# Side-chain replacements in a minibinder against primosomal replication protein N

The surface that this binder covered on primosomal replication protein N, from Pseudomonadota, consisted mostly of β-strands. It also took in a stretch near the amino terminus, a proline-containing loop and a small piece of helix. The binder, an 88-residue miniprotein, laid two helices across it.

Target sequence: MTETGFNQLHLDARIAELLPLRRTPAGVLVATCGLTHESKQMEAGMLRDVSVELQAVAVGELAGMLASAAPGMRIRVAGFLAAKSLRSRAPVLHLSKIEFLEGNENGVQQEVCKEKG

Starting binder sequence: SNLSPAERREKERMVRELKVDIAELQYMIGVTENNIRELARAMAAETSGRRLAAKQDEMRWLLRYLSALKRALEEHKTRKAELEAELA

Backbone model:
Amino acid sequence: MTETGFNQLHLDARIAELLPLRRTPAGVLVATCGLTHESKQMEAGMLRDVSVELQAVAVGELAGMLASAAPGMRIRVAGFLAAKSLRSRAPVLHLSKIEFLEGNENGVQQEVCKEKG
Amino acid sequence: SNLSPAERREKERMVRELKVDIAELQYMIGVTENNIRELARAMAAETSGRRLAAKQDEMRWLLRYLSALKRALEEHKTRKAELEAELA
């Protein structure tokens, strides 16, 4: 049975704990951090606060990008969940995309809004 | 060549670490390849142009990620082989 279903996460999060950057003996960068997500979601007809913590890992250039960030920064990420290692069943988000949201404070789109009296 | 006992122990430790890293990379590559195959099947069955375009975009990101993982794996295998030759 090779069917595992679609495993795709898109998540807006804040960088929580950012572990020291690690380099493998082959020189490949690995970065690990905590992500916290908080949002308000409609659930059973009621608006509810949602809070979740998730570990994330990045390799190579993405690891360098993550290591340049700071705790508390907002990011938009994509990746897949998998076990952290053969020894740990804790879910880890393997990042394939990182977008920094707080570093782009002035991304306002110019739009001429007509006001009617 | 002229490995001191300390140098030999260091290289042996590095080989052990590389073995662990290689196993982890192989596991991650396997999971990623399976997820790519699943996405490809979902794309073939998708009837909405909007949803198909979104899946195509995700596929591009996944293929880039897989390529990076495979490059890292090759670098680890090369480094391990070099160390093993020095220890022989």
């Amino acid at each position: 049975m090779t069917e595992t279903g679609f495993n795709q996460l898109h998540l807006d999060a804040r960088i929580a704990e950012l572990l020291p950057l690690r380099r493998t003996p082959a020189g490949v960068l690995v970065a690990t951090c905590g992500l916290t997500h908080e949002s308000k979601q409609m659930e059973a007809g009621m608006l509810r606060d949602v809070s979740v913590e998730l570990q994330a890992v990045a390799v190579g250039e993405l690891a360098g990008m993550l290591a340049s960030a700071a705790p508390g920064m907002r990011i938009r990420v994509a990746g897949f969940l998998a076990a952290k290692s053969l020894r740990s069943r804790a879910p880890v988000l393997h990042l394939s995309k990182i977008e920094f949201l707080e570093g782009n404070e002035n991304g306002v789109q110019q739009e001429v809004c007509k006001e009617k009296g | 060549s002229n490995l001191s006992p300390a140098e030999r122990r260091e290289k042996e430790r590095m080989v052990r670490e590389l073995k662990v890293d290689i196993a982890e990379l192989q596991y991650m590559i396997g999971v990623t390849e399976n997820n790519i195959r699943e996405l490809a099947r979902a794309m073939a069955a998708e009837t909405s142009g909007r949803r198909l375009a979104a899946k195509q975009d995700e596929m591009r990101w996944l293929l880039r990620y897989l390529s990076a993982l495979k490059r890292a794996l090759e670098e680890h295998k090369t480094r391990k082989a070099e160390l093993e030759a020095e220890l022989a």

All structures and changes in binding described here came from computational prediction, and none was measured experimentally. Each round made one replacement in the best design so far and was judged against that design.

## Round 1: Histidine in place of Asn34

With histidine in place of Asn34, on its first helix, the binder was predicted to bind far more weakly. The asparagine had rested against target Thr4 and hydrogen-bonded to it, whereas the variant could not be placed reliably on the target. The larger, rigid ring may have fitted poorly beside this loop.

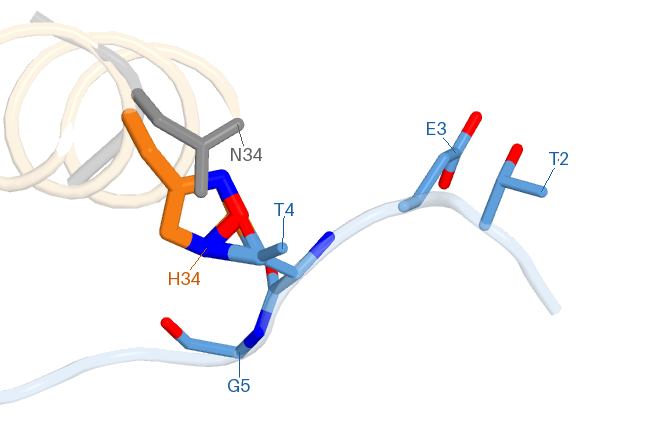
Histidine in place of binder Asn34 near target Thr2, Glu3, Thr4 and Gly5, with the old side chain gray, the new one orange and target residues blue. Only one of the repeated predictions is pictured each time, with dashes for its possible hydrogen bonds; the discussion ignores those that don't recur across predictions.

## Round 2: Glutamate in place of Leu18

Glutamate in place of Leu18 brought a large predicted loss. This first-helix leucine had covered target Pro25 and Ala26, and without it the binder's position became uncertain. Those nonpolar side chains probably offered a carboxylate nothing to repay the cost of shedding its water.

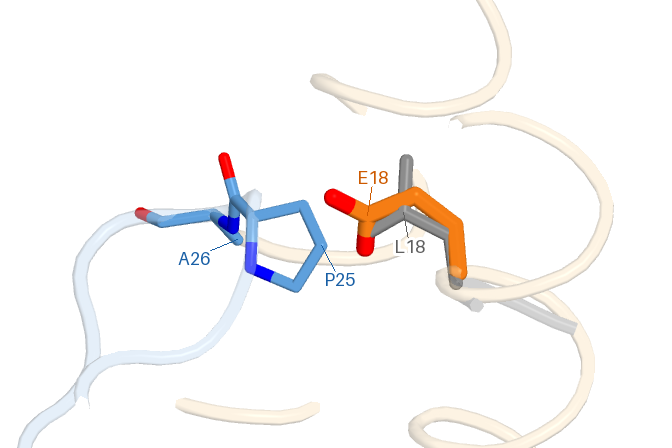
Glutamate in place of binder Leu18, overlaid on the earlier pose beside target Pro25 and Ala26.

## Round 3: Tryptophan in place of His76

The variant with tryptophan in place of His76, on the second helix, was expected to be a much weaker binder. Histidine had hydrogen-bonded to target Thr24 while nestling against Thr24, Ala26 and Val28. No dependable complex emerged with tryptophan, whose double ring may have been too large for the site.

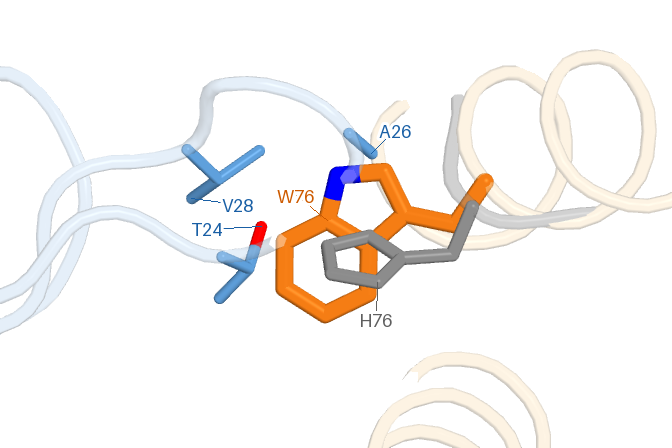
Tryptophan in place of binder His76, superimposed on the earlier pose with target Thr24, Ala26 and Val28.

## Round 4: Methionine in place of Asn35

A large predicted loss followed from methionine in place of Asn35, on the first helix. The asparagine had only grazed target Gly5, Asn7 and Phe80, yet the variant had no well-defined binding position. Such faint contacts did not explain the size of the effect.

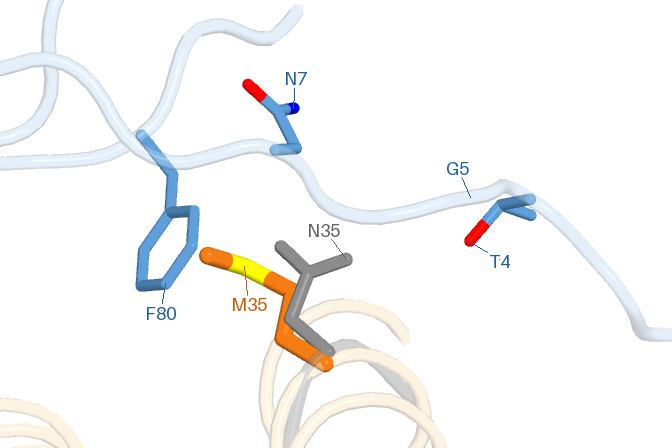
Methionine in place of binder Asn35, overlaid on the earlier pose near target Thr4, Gly5, Asn7 and Phe80.

## Round 5: Asparagine in place of Tyr65

Asparagine in place of Tyr65 left predicted binding about the same. From the second helix, tyrosine had reached target Leu95 and Ser96, while the shorter asparagine met only Ser96. New contacts elsewhere, from binder Met14 to target Pro25 and binder Leu69 to target Val59, may have compensated. The replacement was not kept.

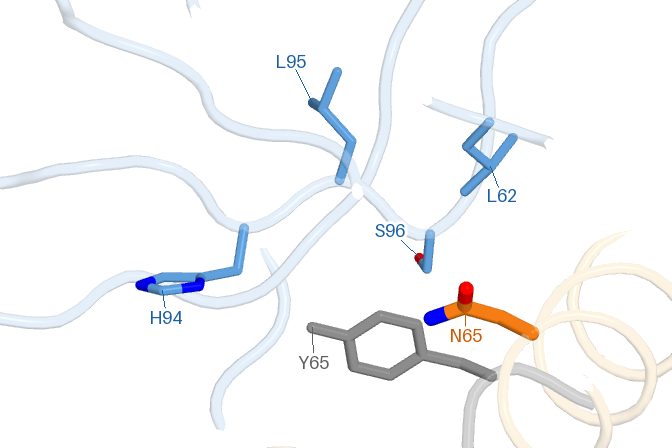
Asparagine in place of binder Tyr65, with target Leu62, His94, Leu95 and Ser96.

## Round 6: Aspartate in place of Glu17

The design carrying aspartate in place of Glu17 was predicted to bind much more weakly. The first-helix glutamate had leaned on target Pro25, and the variant's placement was unreliable. Since aspartate kept the charge but was one methylene shorter, lost reach or its poorer fit to a helix was a plausible cause.

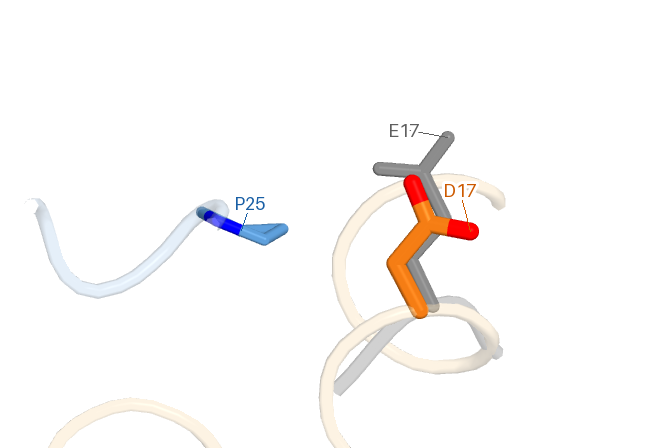
Aspartate in place of binder Glu17, laid over the earlier pose beside target Pro25.

## Round 7: Asparagine in place of His76

Asparagine in place of His76 produced a large predicted loss. Where histidine had sat against target Thr24, Ala26 and Val28, the variant gave no trustworthy arrangement. Asparagine can also form hydrogen bonds, so a polar group alone seemed insufficient here.

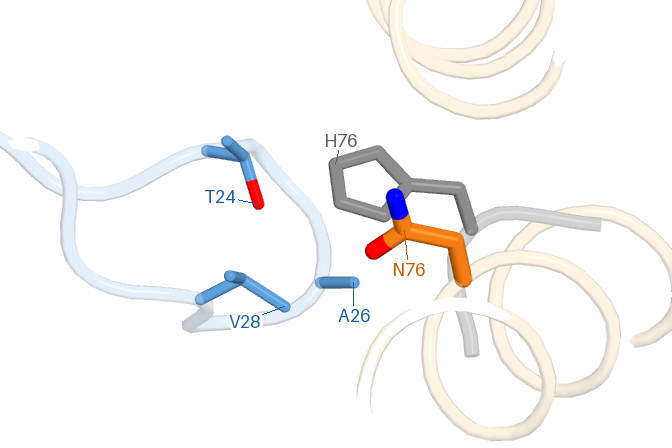
Asparagine in place of binder His76, near target Thr24, Ala26 and Val28.

## Round 8: Glutamate in place of Met14

Glutamate in place of Met14 was expected to make a far weaker binder. This first-helix methionine had only brushed target Pro25, but the replacement left the whole docking in doubt. As at binder position 18, added charge near the nonpolar loop may have been costly, although the light contact was thin evidence.

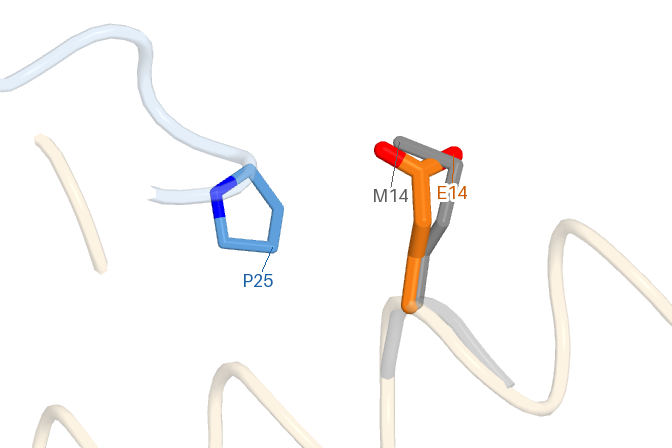
Glutamate in place of binder Met14, superimposed on the earlier pose next to target Pro25.

## Round 9: Valine in place of Arg79

With valine in place of Arg79, on the second helix, the design was predicted to bind more tightly. Both side chains touched target Ala26. Elsewhere, binder Met14 settled against target Pro25, and binder Met28 lost contact with target His94. A compact nonpolar group probably suited the alanine's methyl better than a long, charged one. This variant succeeded the starting sequence as the best design so far.

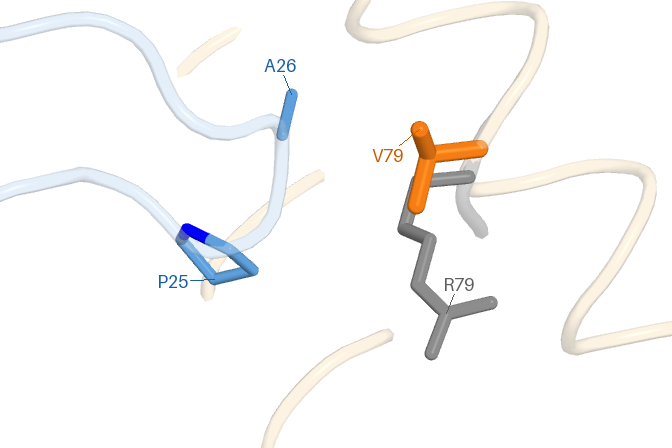
Valine in place of binder Arg79, beside target Pro25 and Ala26.

## Round 10: Glutamate in place of Tyr27

In the Val79 design, glutamate in place of Tyr27 caused a large predicted loss. The first-helix tyrosine had lain against target Phe80, whereas glutamate found no consistent partner. Binder Glu75 gained a contact with target Ala26, but binder Asn34 no longer rested on target Thr4, and the salt bridge from binder Arg64 to target Glu61 disappeared. Removing the aromatic pairing may have shifted the wider interface.

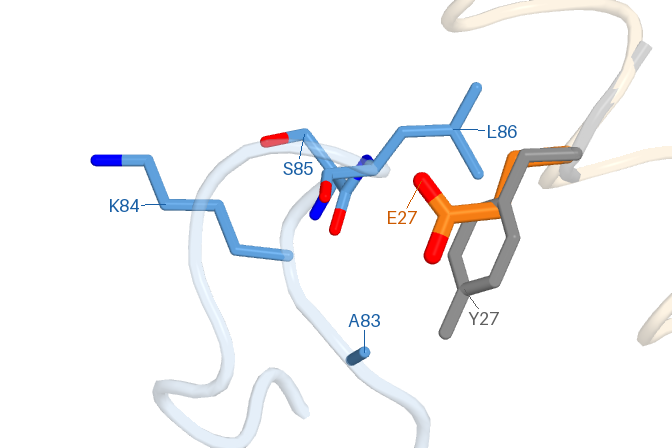
Glutamate in place of binder Tyr27, with the old binder laid onto the new pose near target Ala83, Lys84, Ser85 and Leu86.

## Round 11: Tyrosine in place of Ala72

Tyrosine in place of Ala72 yielded a predicted gain. The second-helix alanine had reached only target Val28. Tyrosine kept that contact, extended to target Val59 and Gly60, and hydrogen-bonded to the backbone of target Glu61. Its ring apparently filled spare room while adding a polar anchor. The design with Tyr72 and Val79 became the best design so far.

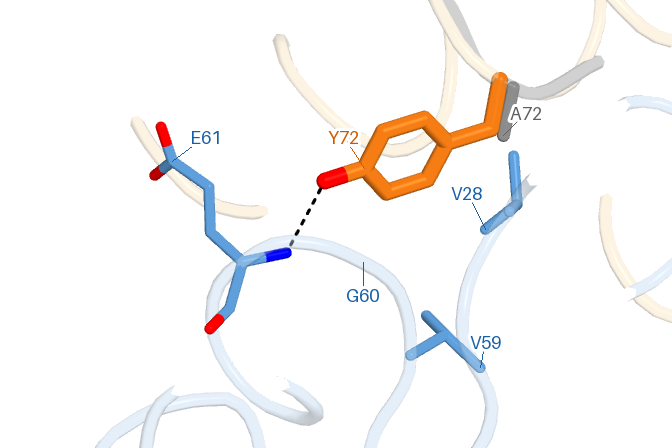
Tyrosine in place of binder Ala72, with target Val28, Val59, Gly60 and Glu61.

## Round 12: Alanine in place of Leu69

The variant with alanine in place of Leu69 was expected to be a weaker binder. Leucine, on the second helix, had made glancing contact with target Val59, and alanine made no lasting contact. Binder Tyr65, one turn away, also lost touch with target Leu95, suggesting that the leucine had helped to position its neighbor.

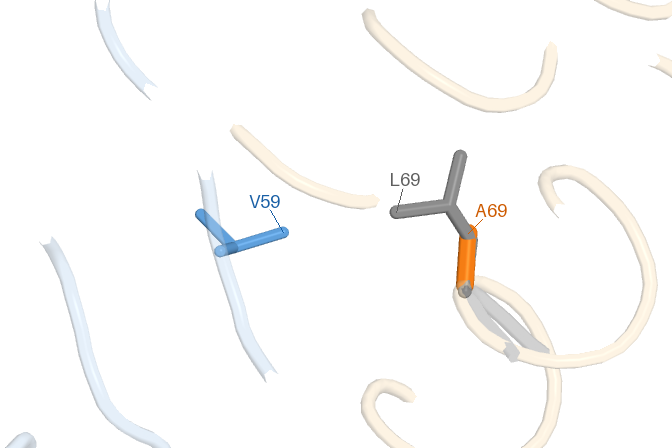
Alanine in place of binder Leu69, near target Val59.

## Round 13: Lysine in place of Glu58

Lysine in place of Glu58 led to a large predicted loss. The second-helix glutamate had hydrogen-bonded to target Gln8 and His10 and lain against the histidine. With lysine, no convincing binding mode was found, perhaps because its ammonium group reversed the charge and could not accept hydrogen bonds.

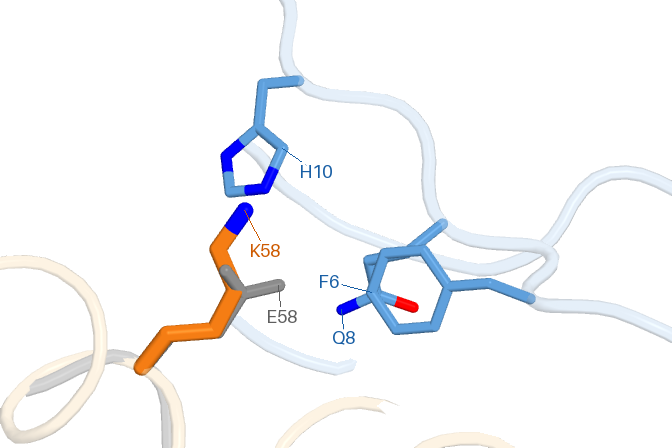
Lysine in place of binder Glu58, overlaid on the earlier pose with target Phe6, Gln8 and His10.

## Round 14: Methionine in place of Asn35

Methionine in place of Asn35, now alongside Tyr72 and Val79, was again expected to give a much weaker binder. Here asparagine had contacted target Phe6 and Asn7, with hydrogen bonds to the Asn7 backbone and to Gln8. Methionine merely touched Gln8. Binder Glu58 also lost its hold on target His10, although binder Asp21 gained a salt bridge with target Arg22. The amide seemed to support a polar network that methionine could not sustain.

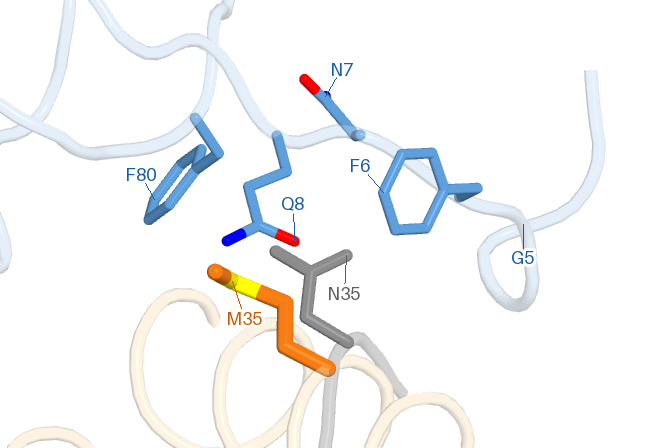
Methionine in place of binder Asn35, among target Gly5, Phe6, Asn7, Gln8 and Phe80.

## Round 15: Phenylalanine in place of His76

With phenylalanine in place of His76, the design was predicted to bind far more weakly. The new ring still met target Thr24, Ala26 and Val28, but the hydrogen bond to Thr24 was gone, as was binder Asp21's contact with that threonine. Together with the tryptophan and asparagine results, this suggested that the site needed a compact ring that could also hydrogen-bond.

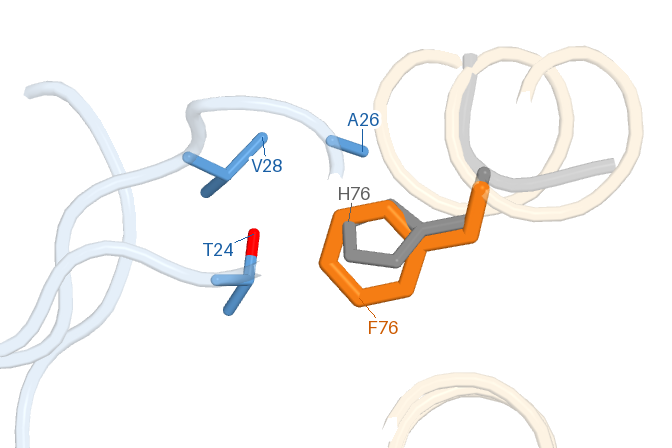
Phenylalanine in place of binder His76, beside target Thr24, Ala26 and Val28.

## Round 16: Glycine in place of Asn34

Predicted binding was essentially unchanged by glycine in place of Asn34, and the replacement was not carried forward. Asparagine had hydrogen-bonded to the backbone of target Thr4 and Gly5, while glycine scarcely reached Thr4. Those bonds appeared dispensable, so histidine's predicted loss in the starting design more likely reflected its bulk.

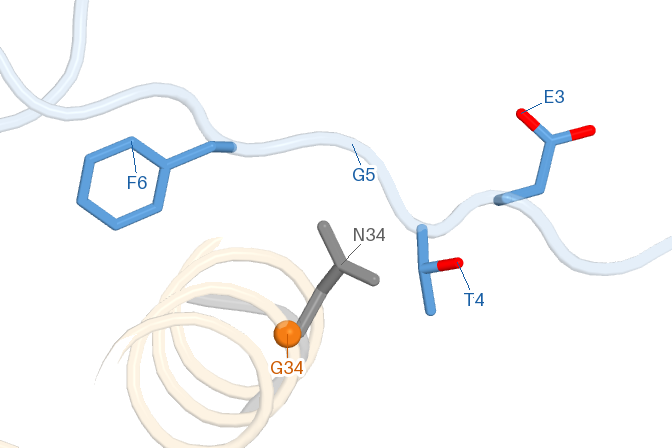
Glycine in place of binder Asn34, near target Glu3, Thr4, Gly5 and Phe6.

## Round 17: Methionine in place of Glu38

The design with methionine in place of Glu38, on the first helix, was expected to bind about equally well. Either side chain lay against target Phe6, which suggested that this contact depended little on charge. Glutamate was retained.

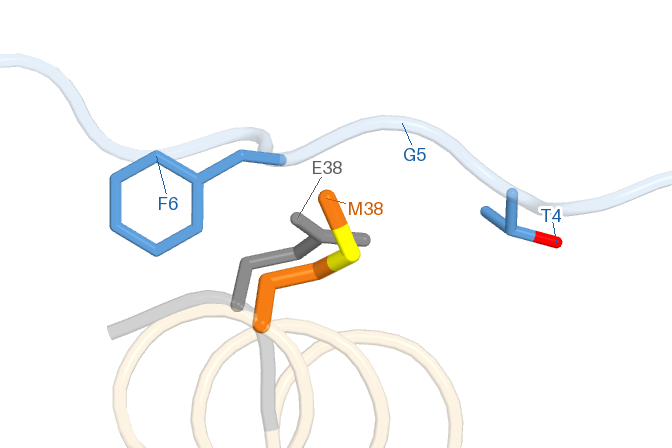
Methionine in place of binder Glu38, with target Thr4, Gly5 and Phe6.

## The design with tyrosine in place of Ala72 and valine in place of Arg79

The best design overall came from round 11. It differed from the start only by Tyr72 and Val79 and was predicted to bind far more tightly, with a confidently modelled interface.

Final binder sequence: SNLSPAERREKERMVRELKVDIAELQYMIGVTENNIRELARAMAAETSGRRLAAKQDEMRWLLRYLSALKRYLEEHKTVKAELEAELA

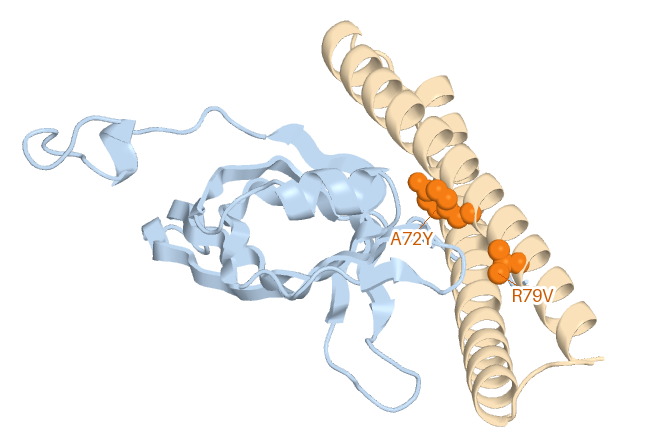
The whole final complex, with the target pale blue, the binder pale orange and the binder's replaced side chains, Tyr72 and Val79, as orange spheres.

Around target Thr24 to Val28, the predictions favored a close, largely nonpolar fit. That meant hydrophobic side chains at binder positions 14 and 18, valine over arginine at 79, glutamate over aspartate at 17, and histidine at 76 for its small ring and hydrogen bond. Nearby, they favored a tyrosine at binder position 72 that reached from target Val28 to the Glu61 backbone, and leucine over alanine at 69.

Across the rest of the surface, they favored the binder's aromatic Tyr27 against target Phe80, and its hydrogen-bonding Asn35 and Glu58 facing target Asn7, Gln8 and His10. Binder positions 34, 38 and 65 were more forgiving, tolerating glycine, methionine and asparagine respectively. The binder changes to avoid, on these predictions, were negative charge at 14, 18 or 27, positive charge at 58, shorter side chains at 17 or 69, a ring at 34, a nonpolar substitute at 35, and giving up either the shape or the hydrogen bond of His76.